Scientist: This site on the Peptidase M10 metallopeptidase domain-containing protein from Paenibacillus poses a mixed chemical problem. A loop rich in aromatic residues and glycine adjoins strands bearing both polar and hydrophobic side chains, so a nanobody has to cover greasy surface while satisfying hydrogen bonds.

The target sequence is: MRKKIIASVMAALCIGSSIAYADTGTAHIKIGSISGGASNISYWYDTSVSSYGQNGAVDNARSQWDSISSGIGWSAGTQSSAKMKVFAGYQALPGGTYGQTSYYNYNWYGGVDQVYSDDVTNGSSYDQAQVILDAGWTSSWSQSERWMNAGHEVGHVLGMNHFENSPEHAGSHWMKSGRYTLTTPTEIDIAHMRTKWGY

The starting nanobody is: EVQLVESGGGVVQPGGSLRLSCAASGFAISDNRMSWVRQAPGKGPEWVSYIRDDGSTIRYADSVKGRFTISRDNSKNTLYLQMNSLRPEDTALYYCAKPVDKPQGRNEFLSSQGTLVTVSS

Co-folded model of the target and the binder:
């Protein structure tokens, strides 16, 4: 994220909250959302996803998030029409970055302009999200670890922030940065997602 | 196989009209953002017009506003550019473009050979 200034201010605004994982600010849940809502997000996987064996991870990510909320749903789209686009690549991201979600709005000539993560946190909508999964730095990872990695990035598509942001959720969670063997989201992940999209 | 085939170009006098067509195959125009682009001799490409996949947003370059109209016919899978009040500076190769979204937001477009429009006095 380019800036964390608002997280510091919002932490001060959380005085009096009795629920450590219930956000009164934007630390764990972005205000902005994918345009049109999440009940029927079109998705498309570039051929690189199957080439690097990541299909199952992304399929599990979609299924797990879908299963916890009627406000989340998916449909197969095309490269041109899909609102979530997934790519994979050997060392496609800077070292130490295992996945990345980036947000875009369509511009006036039919291309895309980036919407930065901090702007989404503060309420900007996006027309498209792109997920890039690394296949180089993660080449030794287990299936469970790759499933967690994909789950994390799809969680960002759905408007979640990192759970290490103050006030931190201790322990392992899909929305925490790092390498974990979690094939399903934790109860804390689920509660935050349901806060945004309902049951 | 994704293909775009432009037609309808030709030679016209200033003040005249032409309608360009872009027939698509391998994808549905109704599901896509689509653009018209032109390239005048000795110049780089210039975006002319844009239509969003759901038809809700239409944009024009300032130089063509009020004279050009983008439209589509979903039953024929065809994009159109109606060009009225043509001027010599509208002389260019015109082509339609379909976005091909690449990682990290790279703006790439599928296009074809285009159709030549010559506006001469």
């Amino acid at each position: 994220m380019r800036k964390k200034i608002i997280a510091s201010v919002m932490a001060a605004l959380c005085i009096g909250s009795s629920i450590a994982y219930a956000d009164t600010g934007t630390a764990h849940i972005k205000i902005g959302s994918i345009s049109g809502g999440a009940s029927n997000i079109s998705y498309w996987y570039d051929t690189s996803v199957s080439s690097y064996g990541q299909n199952g991870a992304v399929d599990n990510a979609r299924s797990q998030w879908d299963s916890i909320s009627s406000g989340i749903g998916w449909s197969a789209g095309t490269q041109s029409s899909a609102k979530m686009k997934v790519f994979a690549g050997y060392q496609a991201l800077p070292g130490g970055t295992y996945g990345q979600t980036s947000y875009y709005n369509y511009n006036w000539y039919g291309g895309v302009d980036q919407v930065y993560s901090d702007d989404v946190t503060n309420g900007s909508s996006y027309d498209q999200a792109q997920v890039i999964l690394d296949a180089g730095w993660t080449s030794s990872w287990s299936q469970s670890e790759r499933w967690m990695n994909a789950g994390h990035e799809v969680g960002h598509v759905l408007g979640m922030n990192h759970f290490e942001n103050s006030p931190e959720h201790a322990g392992s969670h899909w929305m925490k940065s790092g390498r974990y063997t979690l094939t399903t989201p934790t109860e804390i992940d689920i509660a935050h997602m349901r806060t945004k999209w309902g049951y | 196989e994704v293909q775009l085939v432009e037609s309808g170009g030709g030679v016209v006098q200033p003040g005249g009209s032409l309608r360009l067509s872009c027939a698509a195959s391998g994808f549905a125009i109704s599901d896509n953002r689509m653009s018209w682009v032109r390239q005048a001799p000795g110049k780089g490409p210039e975006w002319v017009s844009y239509i969003r996949d759901d038809g809700s947003t239409i944009r024009y370059a300032d130089s063509v506003k009020g004279r050009f109209t983008i439209s589509r016919d979903n039953s024929k899978n065809t994009l159109y550019l109606q060009m009225n009040s043509l001027r010599p500076e509208d002389t260019a190769l015109y082509y339609c473009a379909k976005p091909v979204d690449k990682p990290q937001g790279r703006n790439e477009f599928l296009s074809s050979q285009g159709t030549l429009v010559t506006v001469s006095s």

Colleague: The structures and binding effects here are all computed rather than measured, and they may be mistaken. Numbering runs sequentially along each chain, with no antibody scheme. Mutations are always in the binder, and each variant is compared with the best so far, the working design.

Scientist: What is the expected outcome of G105->K with N107->F?

Colleague: Binding is likely much impaired. The backbone of G105 hydrogen-bonds to target Y104 and Q130, while binder N107 rests on target G111 and bonds to the backbone of V112. The variant has no reliable pose. Lysine may crowd the site, and phenylalanine cannot replace the amide's hydrogen bond.

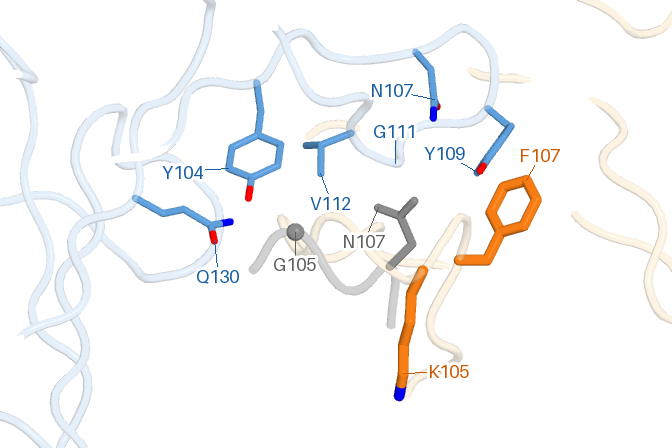
G105->K and N107->F are laid onto the earlier pose near target Y104, V112 and Q130, with old side chains gray, new ones orange and target residues blue. Each close-up shows one of several predicted models, with close polar atoms joined by dashes; the description keeps to bonds found in a majority of the models.

Scientist: Does Q104->M with N107->F help, hurt or do neither?

Colleague: It is predicted to hurt. Q104 lies against target I132 and makes a backbone hydrogen bond to target Q130. Methionine could in principle do both, which casts suspicion on losing the amide at 107, but the pose is uncertain and neither mutation is isolated.

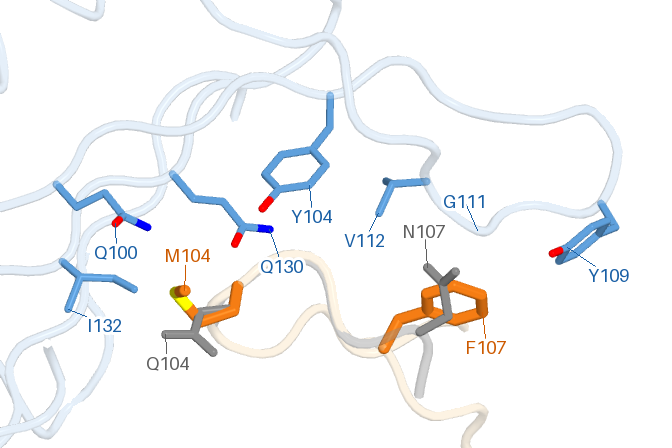
Q104->M and N107->F appear with target G111, V112, Q130 and I132.

Scientist: Does R52->L with Q104->L weaken the interaction?

Colleague: Yes, the prediction is that it does. R52 leans on target Y106 and forms a salt bridge with target D127, which leucine cannot make. The other leucine puts a branched side chain beside target I132. With no dependable pose, either could be responsible.

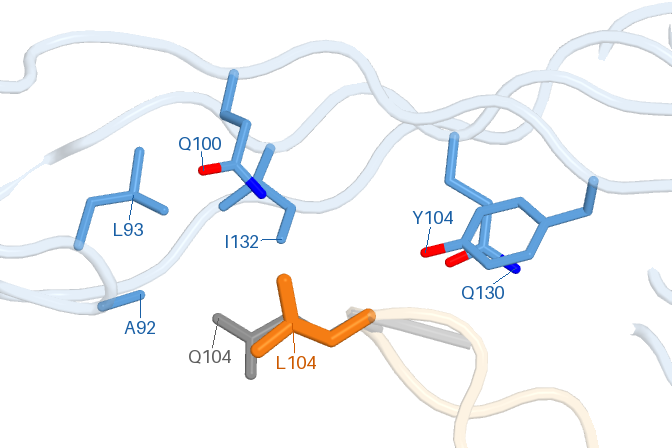
Q104->L is shown among target Q100, Y104, Q130 and I132.

Scientist: Where does N32->K with R52->N fall: stronger binder, weaker binder or no change?

Colleague: A much weaker binder, as modelled. N32 nestles against target S80 and hydrogen-bonds to it, and lysine may be too long for that. Asparagine at 52 also gives up the charge that pairs with target D127. These are inferences, since the variant cannot be placed with confidence.

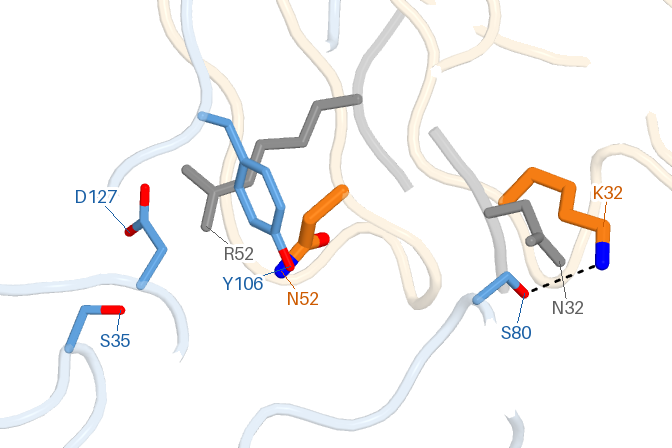
N32->K and R52->N appear with target S80, Y106 and D127.

Scientist: Does the variant with R33->V and R59->E bind less well?

Colleague: Yes, it is expected to bind far less well, and no clear pose emerges. R33 sits near the like charge of target K85, but it also touches target Y106 and bonds to the G110 backbone. R59 lies on target W108. Losing these long side chains may cost more than relieving the repulsion gains.

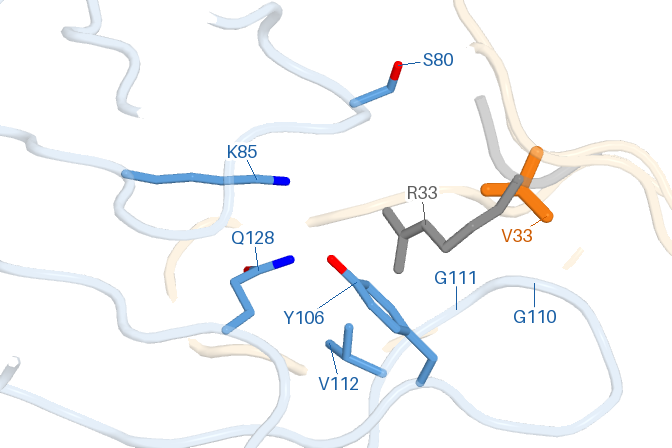
R33->V is shown near target K85, Y106 and G110.

Scientist: What should we expect from V100->D with K102->Q?

Colleague: Likely impaired binding. V100 only grazes target Q79, and K102 only grazes target F87 and Q130, so the old contacts explain little, and the new ones are uncertain. Making the binder's loop more negative might alter its shape.

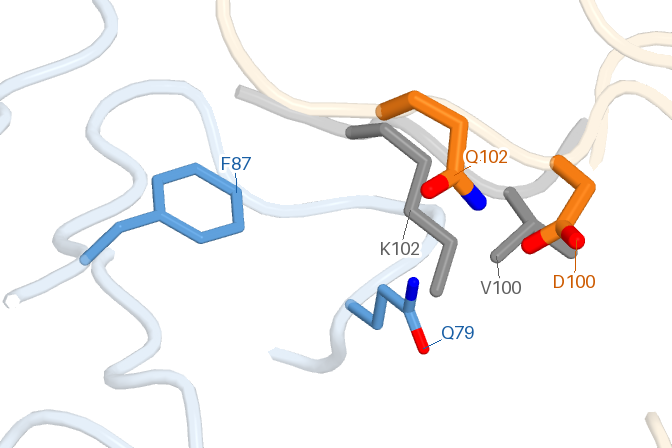
V100->D and K102->Q appear beside target Q79 and F87.

Scientist: How would you rate G105->K with N107->H?

Colleague: It hurts badly in the prediction, leaving no trustworthy pose. Histidine can hydrogen-bond, though it may not meet the target V112 backbone as asparagine does. Both variants with lysine at 105 fare very poorly, which suggests trouble where glycine approaches target Y104 and Q130.

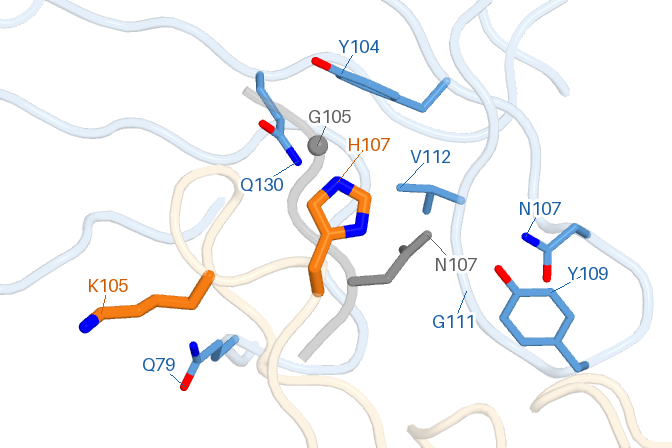
G105->K and N107->H are laid onto the earlier pose near target Y104, V112 and Q130.

Scientist: Does V100->I with Q104->H loosen the interaction?

Colleague: No, it is predicted to tighten, and this becomes the working design. I100 still just brushes target Q79, while H104 keeps the backbone bond to target Q130 and the contact with I132. A flat, polar ring may suit that partly hydrophobic surface, but the unchanged contacts do not explain the gain or assign it to either mutation.

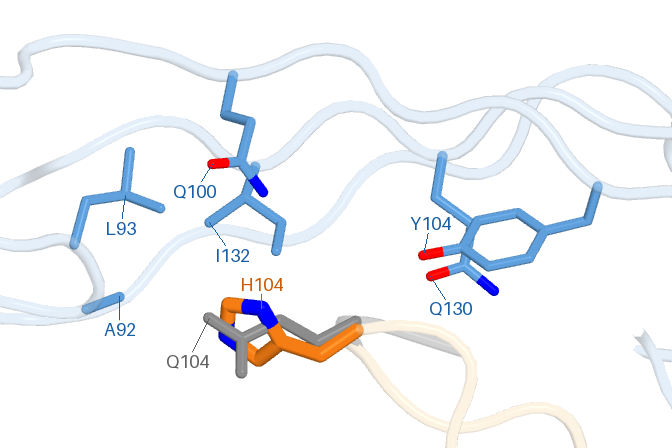
Q104->H is shown among target L93, Q100, Q130 and I132.

Scientist: Is G105->H alone stronger, weaker or unchanged?

Colleague: Much weaker, by prediction, and without a credible pose. Here position 105 is isolated. Glycine has no side chain and adopts backbone angles that other residues resist, and either property could enable its bonds to target Y104 and Q130.

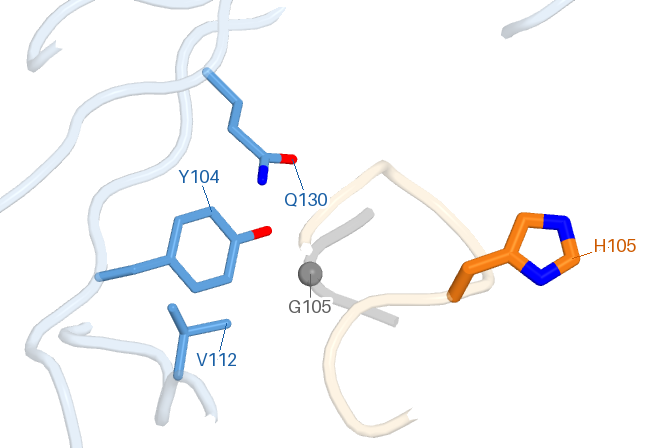
G105->H is laid onto the earlier pose beside target Y104, V112 and Q130.

Scientist: Does G105->L bind less well than the working design?

Colleague: Yes, far less well in the model. Its placement is unresolved, so the backbone bonds to target Y104 and Q130 cannot be assumed to survive. A hydrophobic residue fares as poorly as a polar one, pointing to size or backbone geometry.

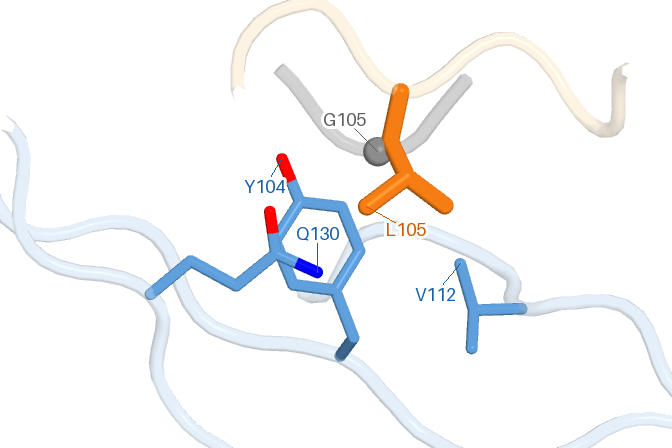
G105->L appears with target Y104, V112 and Q130.

Scientist: What is the outlook for N107->L?

Colleague: Binding is likely impaired. Leucine still rests on target G111 but loses the bond to the V112 backbone. Elsewhere, binder S35 and D101 lose hydrogen bonds to target Y109 and Q128, respectively, and binder Y50 leaves target W108. New contacts from binder D31, W47 and D53 to target T78, Y109 and S81 apparently do not compensate. The amide may help align the whole interface.

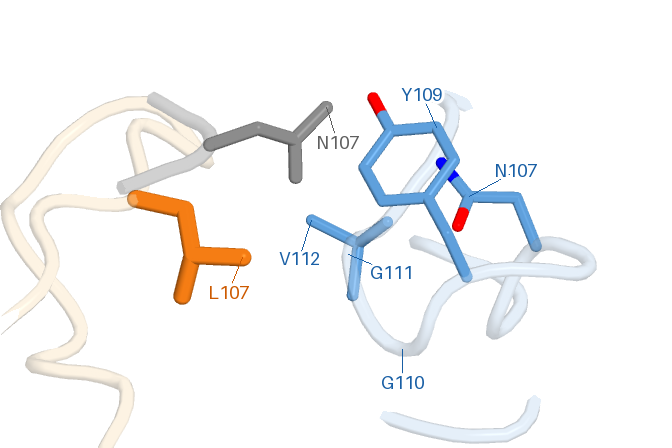
N107->L is shown beside target G110, G111 and V112.

Scientist: Is D53->S helpful, harmful or neutral?

Colleague: Harmful, as computed. Aspartate and serine both make only marginal contact with target S81, so the contacts do not account for it.

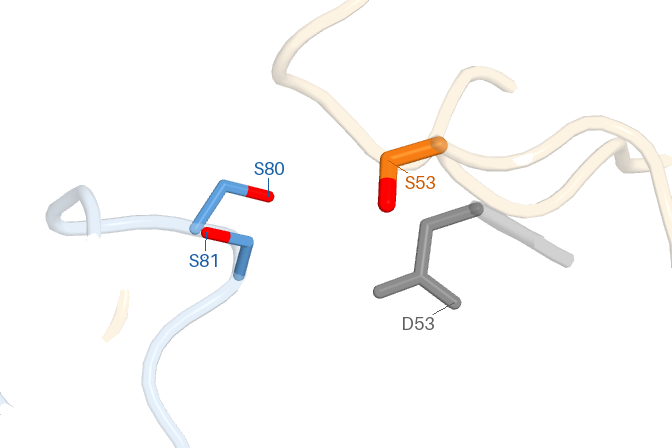
D53->S appears near target S80 and S81.

Scientist: Does N32->D with R52->S weaken binding?

Colleague: No, predicted binding strengthens, and both join the working design. D32 keeps the snug contact and hydrogen bond with target S80, where a carboxylate may be a better acceptor. S52 makes no lasting contact, giving up target Y106 and the D127 salt bridge. That bridge therefore seems dispensable here, although neither mutation can take the credit alone.

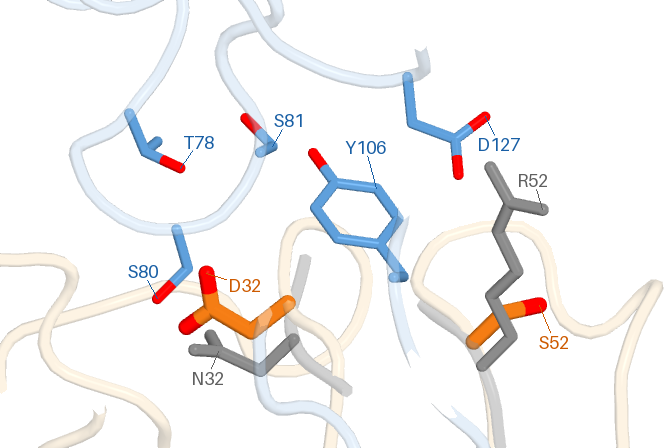
N32->D and R52->S appear with target S80, Y106 and D127.

Scientist: How would you classify K102->T with H104->G?

Colleague: As a predicted weaker binder. In the working design, the backbones of K102, H104 and G105 all bond to target Q130. The variant keeps that bond only at 104, where glycine loses the contact with target I132. Added flexibility may unsettle the loop, and the branched threonine could contribute too.

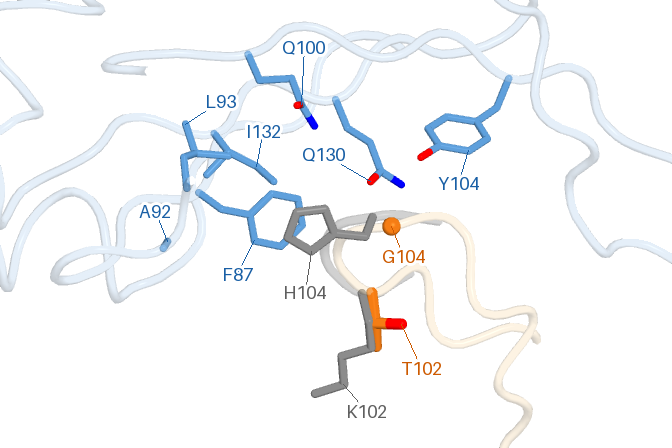
K102->T and H104->G are shown with target F87, Q130 and I132.

Scientist: Does G105->Y bind the target less well?

Colleague: Yes, a large loss is expected, with no convincing pose. Tyrosine might be imagined stacking on target Y104, but its bulk more probably prevents the close backbone approach to that residue and to target Q130.

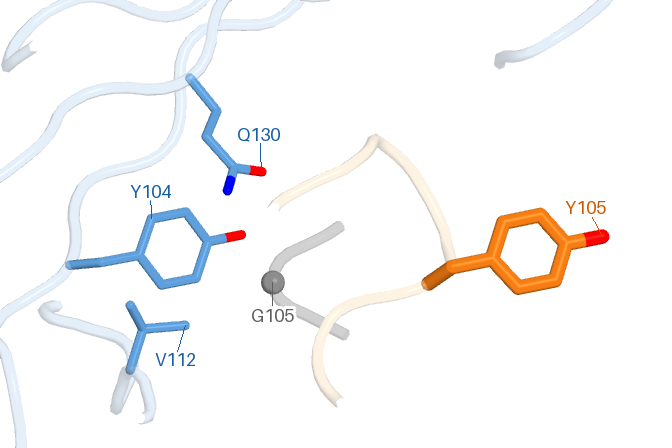
G105->Y is laid onto the earlier pose near target Y104, V112 and Q130.

Scientist: What is expected of H104->F with G105->L?

Colleague: Binding is likely much impaired, and the new contacts are unknown. Phenylalanine could plausibly cover target I132 as histidine does. Leucine at 105 is already very damaging alone, however, so this says little about the ring at 104.

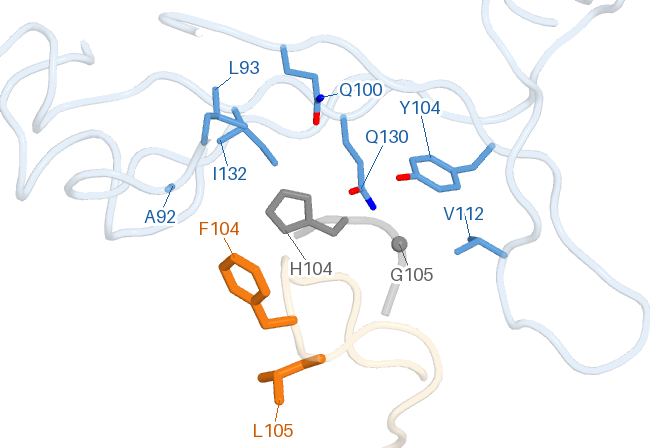
H104->F and G105->L are laid onto the earlier pose near target Y104, Q130 and I132.

Scientist: Does F109->W help, hurt or make no difference?

Colleague: It helps, according to the prediction, and is carried forward. Binder F109 lies against target Y109 and G110, and tryptophan keeps both while reaching target G111. The target's glycines leave their backbone exposed, offering a surface that the broader ring probably covers better.

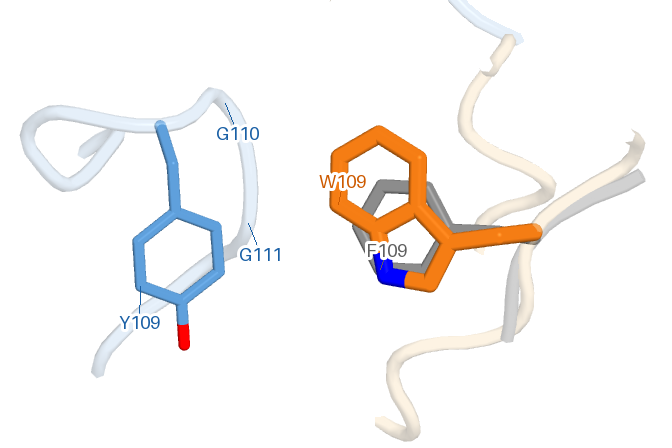
F109->W is shown against target Y109, G110 and G111.

Scientist: Which design ranks best overall?

Colleague: The one combining N32->D, R52->S, V100->I, Q104->H and F109->W. Its predicted binding is far better than that of the start, with moderate confidence in the modelled interface.

Its sequence is: EVQLVESGGGVVQPGGSLRLSCAASGFAISDDRMSWVRQAPGKGPEWVSYISDDGSTIRYADSVKGRFTISRDNSKNTLYLQMNSLRPEDTALYYCAKPIDKPHGRNEWLSSQGTLVTVSS

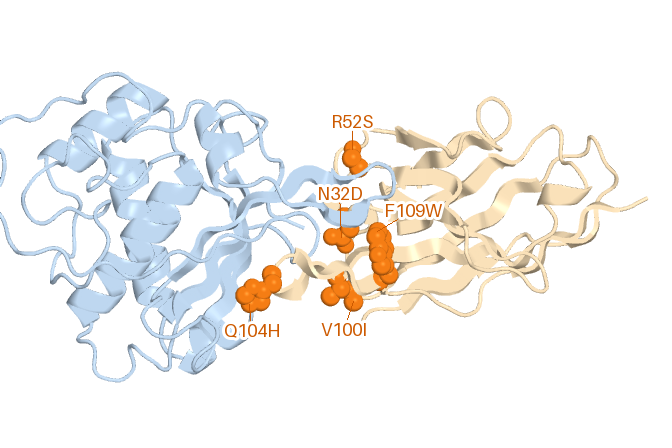
The whole final complex is shown with the target pale blue, the binder pale orange and the side chains that differ from the start as orange spheres.

Scientist: What does this target want from a binder?

Colleague: Along the target's strands, the predictions favor a loop that brings its backbone close. Binder K102, H104 and G105 bond through their backbones to target Q130, with glycine strongly preferred at 105. The side chains of binder P103 and H104 cover target F87 and I132, and acidic binder D101 pairs with target K85.

Over target W108 to G111, they favor broad aromatic side chains, supplied by binder W47, Y50 and W109. Small polar groups complete the fit: binder N107 and S35 bond to the backbones of target V112 and Y109, and binder D32 bonds to target S80.

They argue against bulk at binder position 105 and a hydrophobic replacement for the amide at 107. They also disfavor replacing R33 and R59 together, shortening 102 and 104 together, and, for unclear reasons, D53->S or V100->D with K102->Q. The salt bridge from binder position 52 appears optional, whereas the close backbone hydrogen bonds look worth protecting.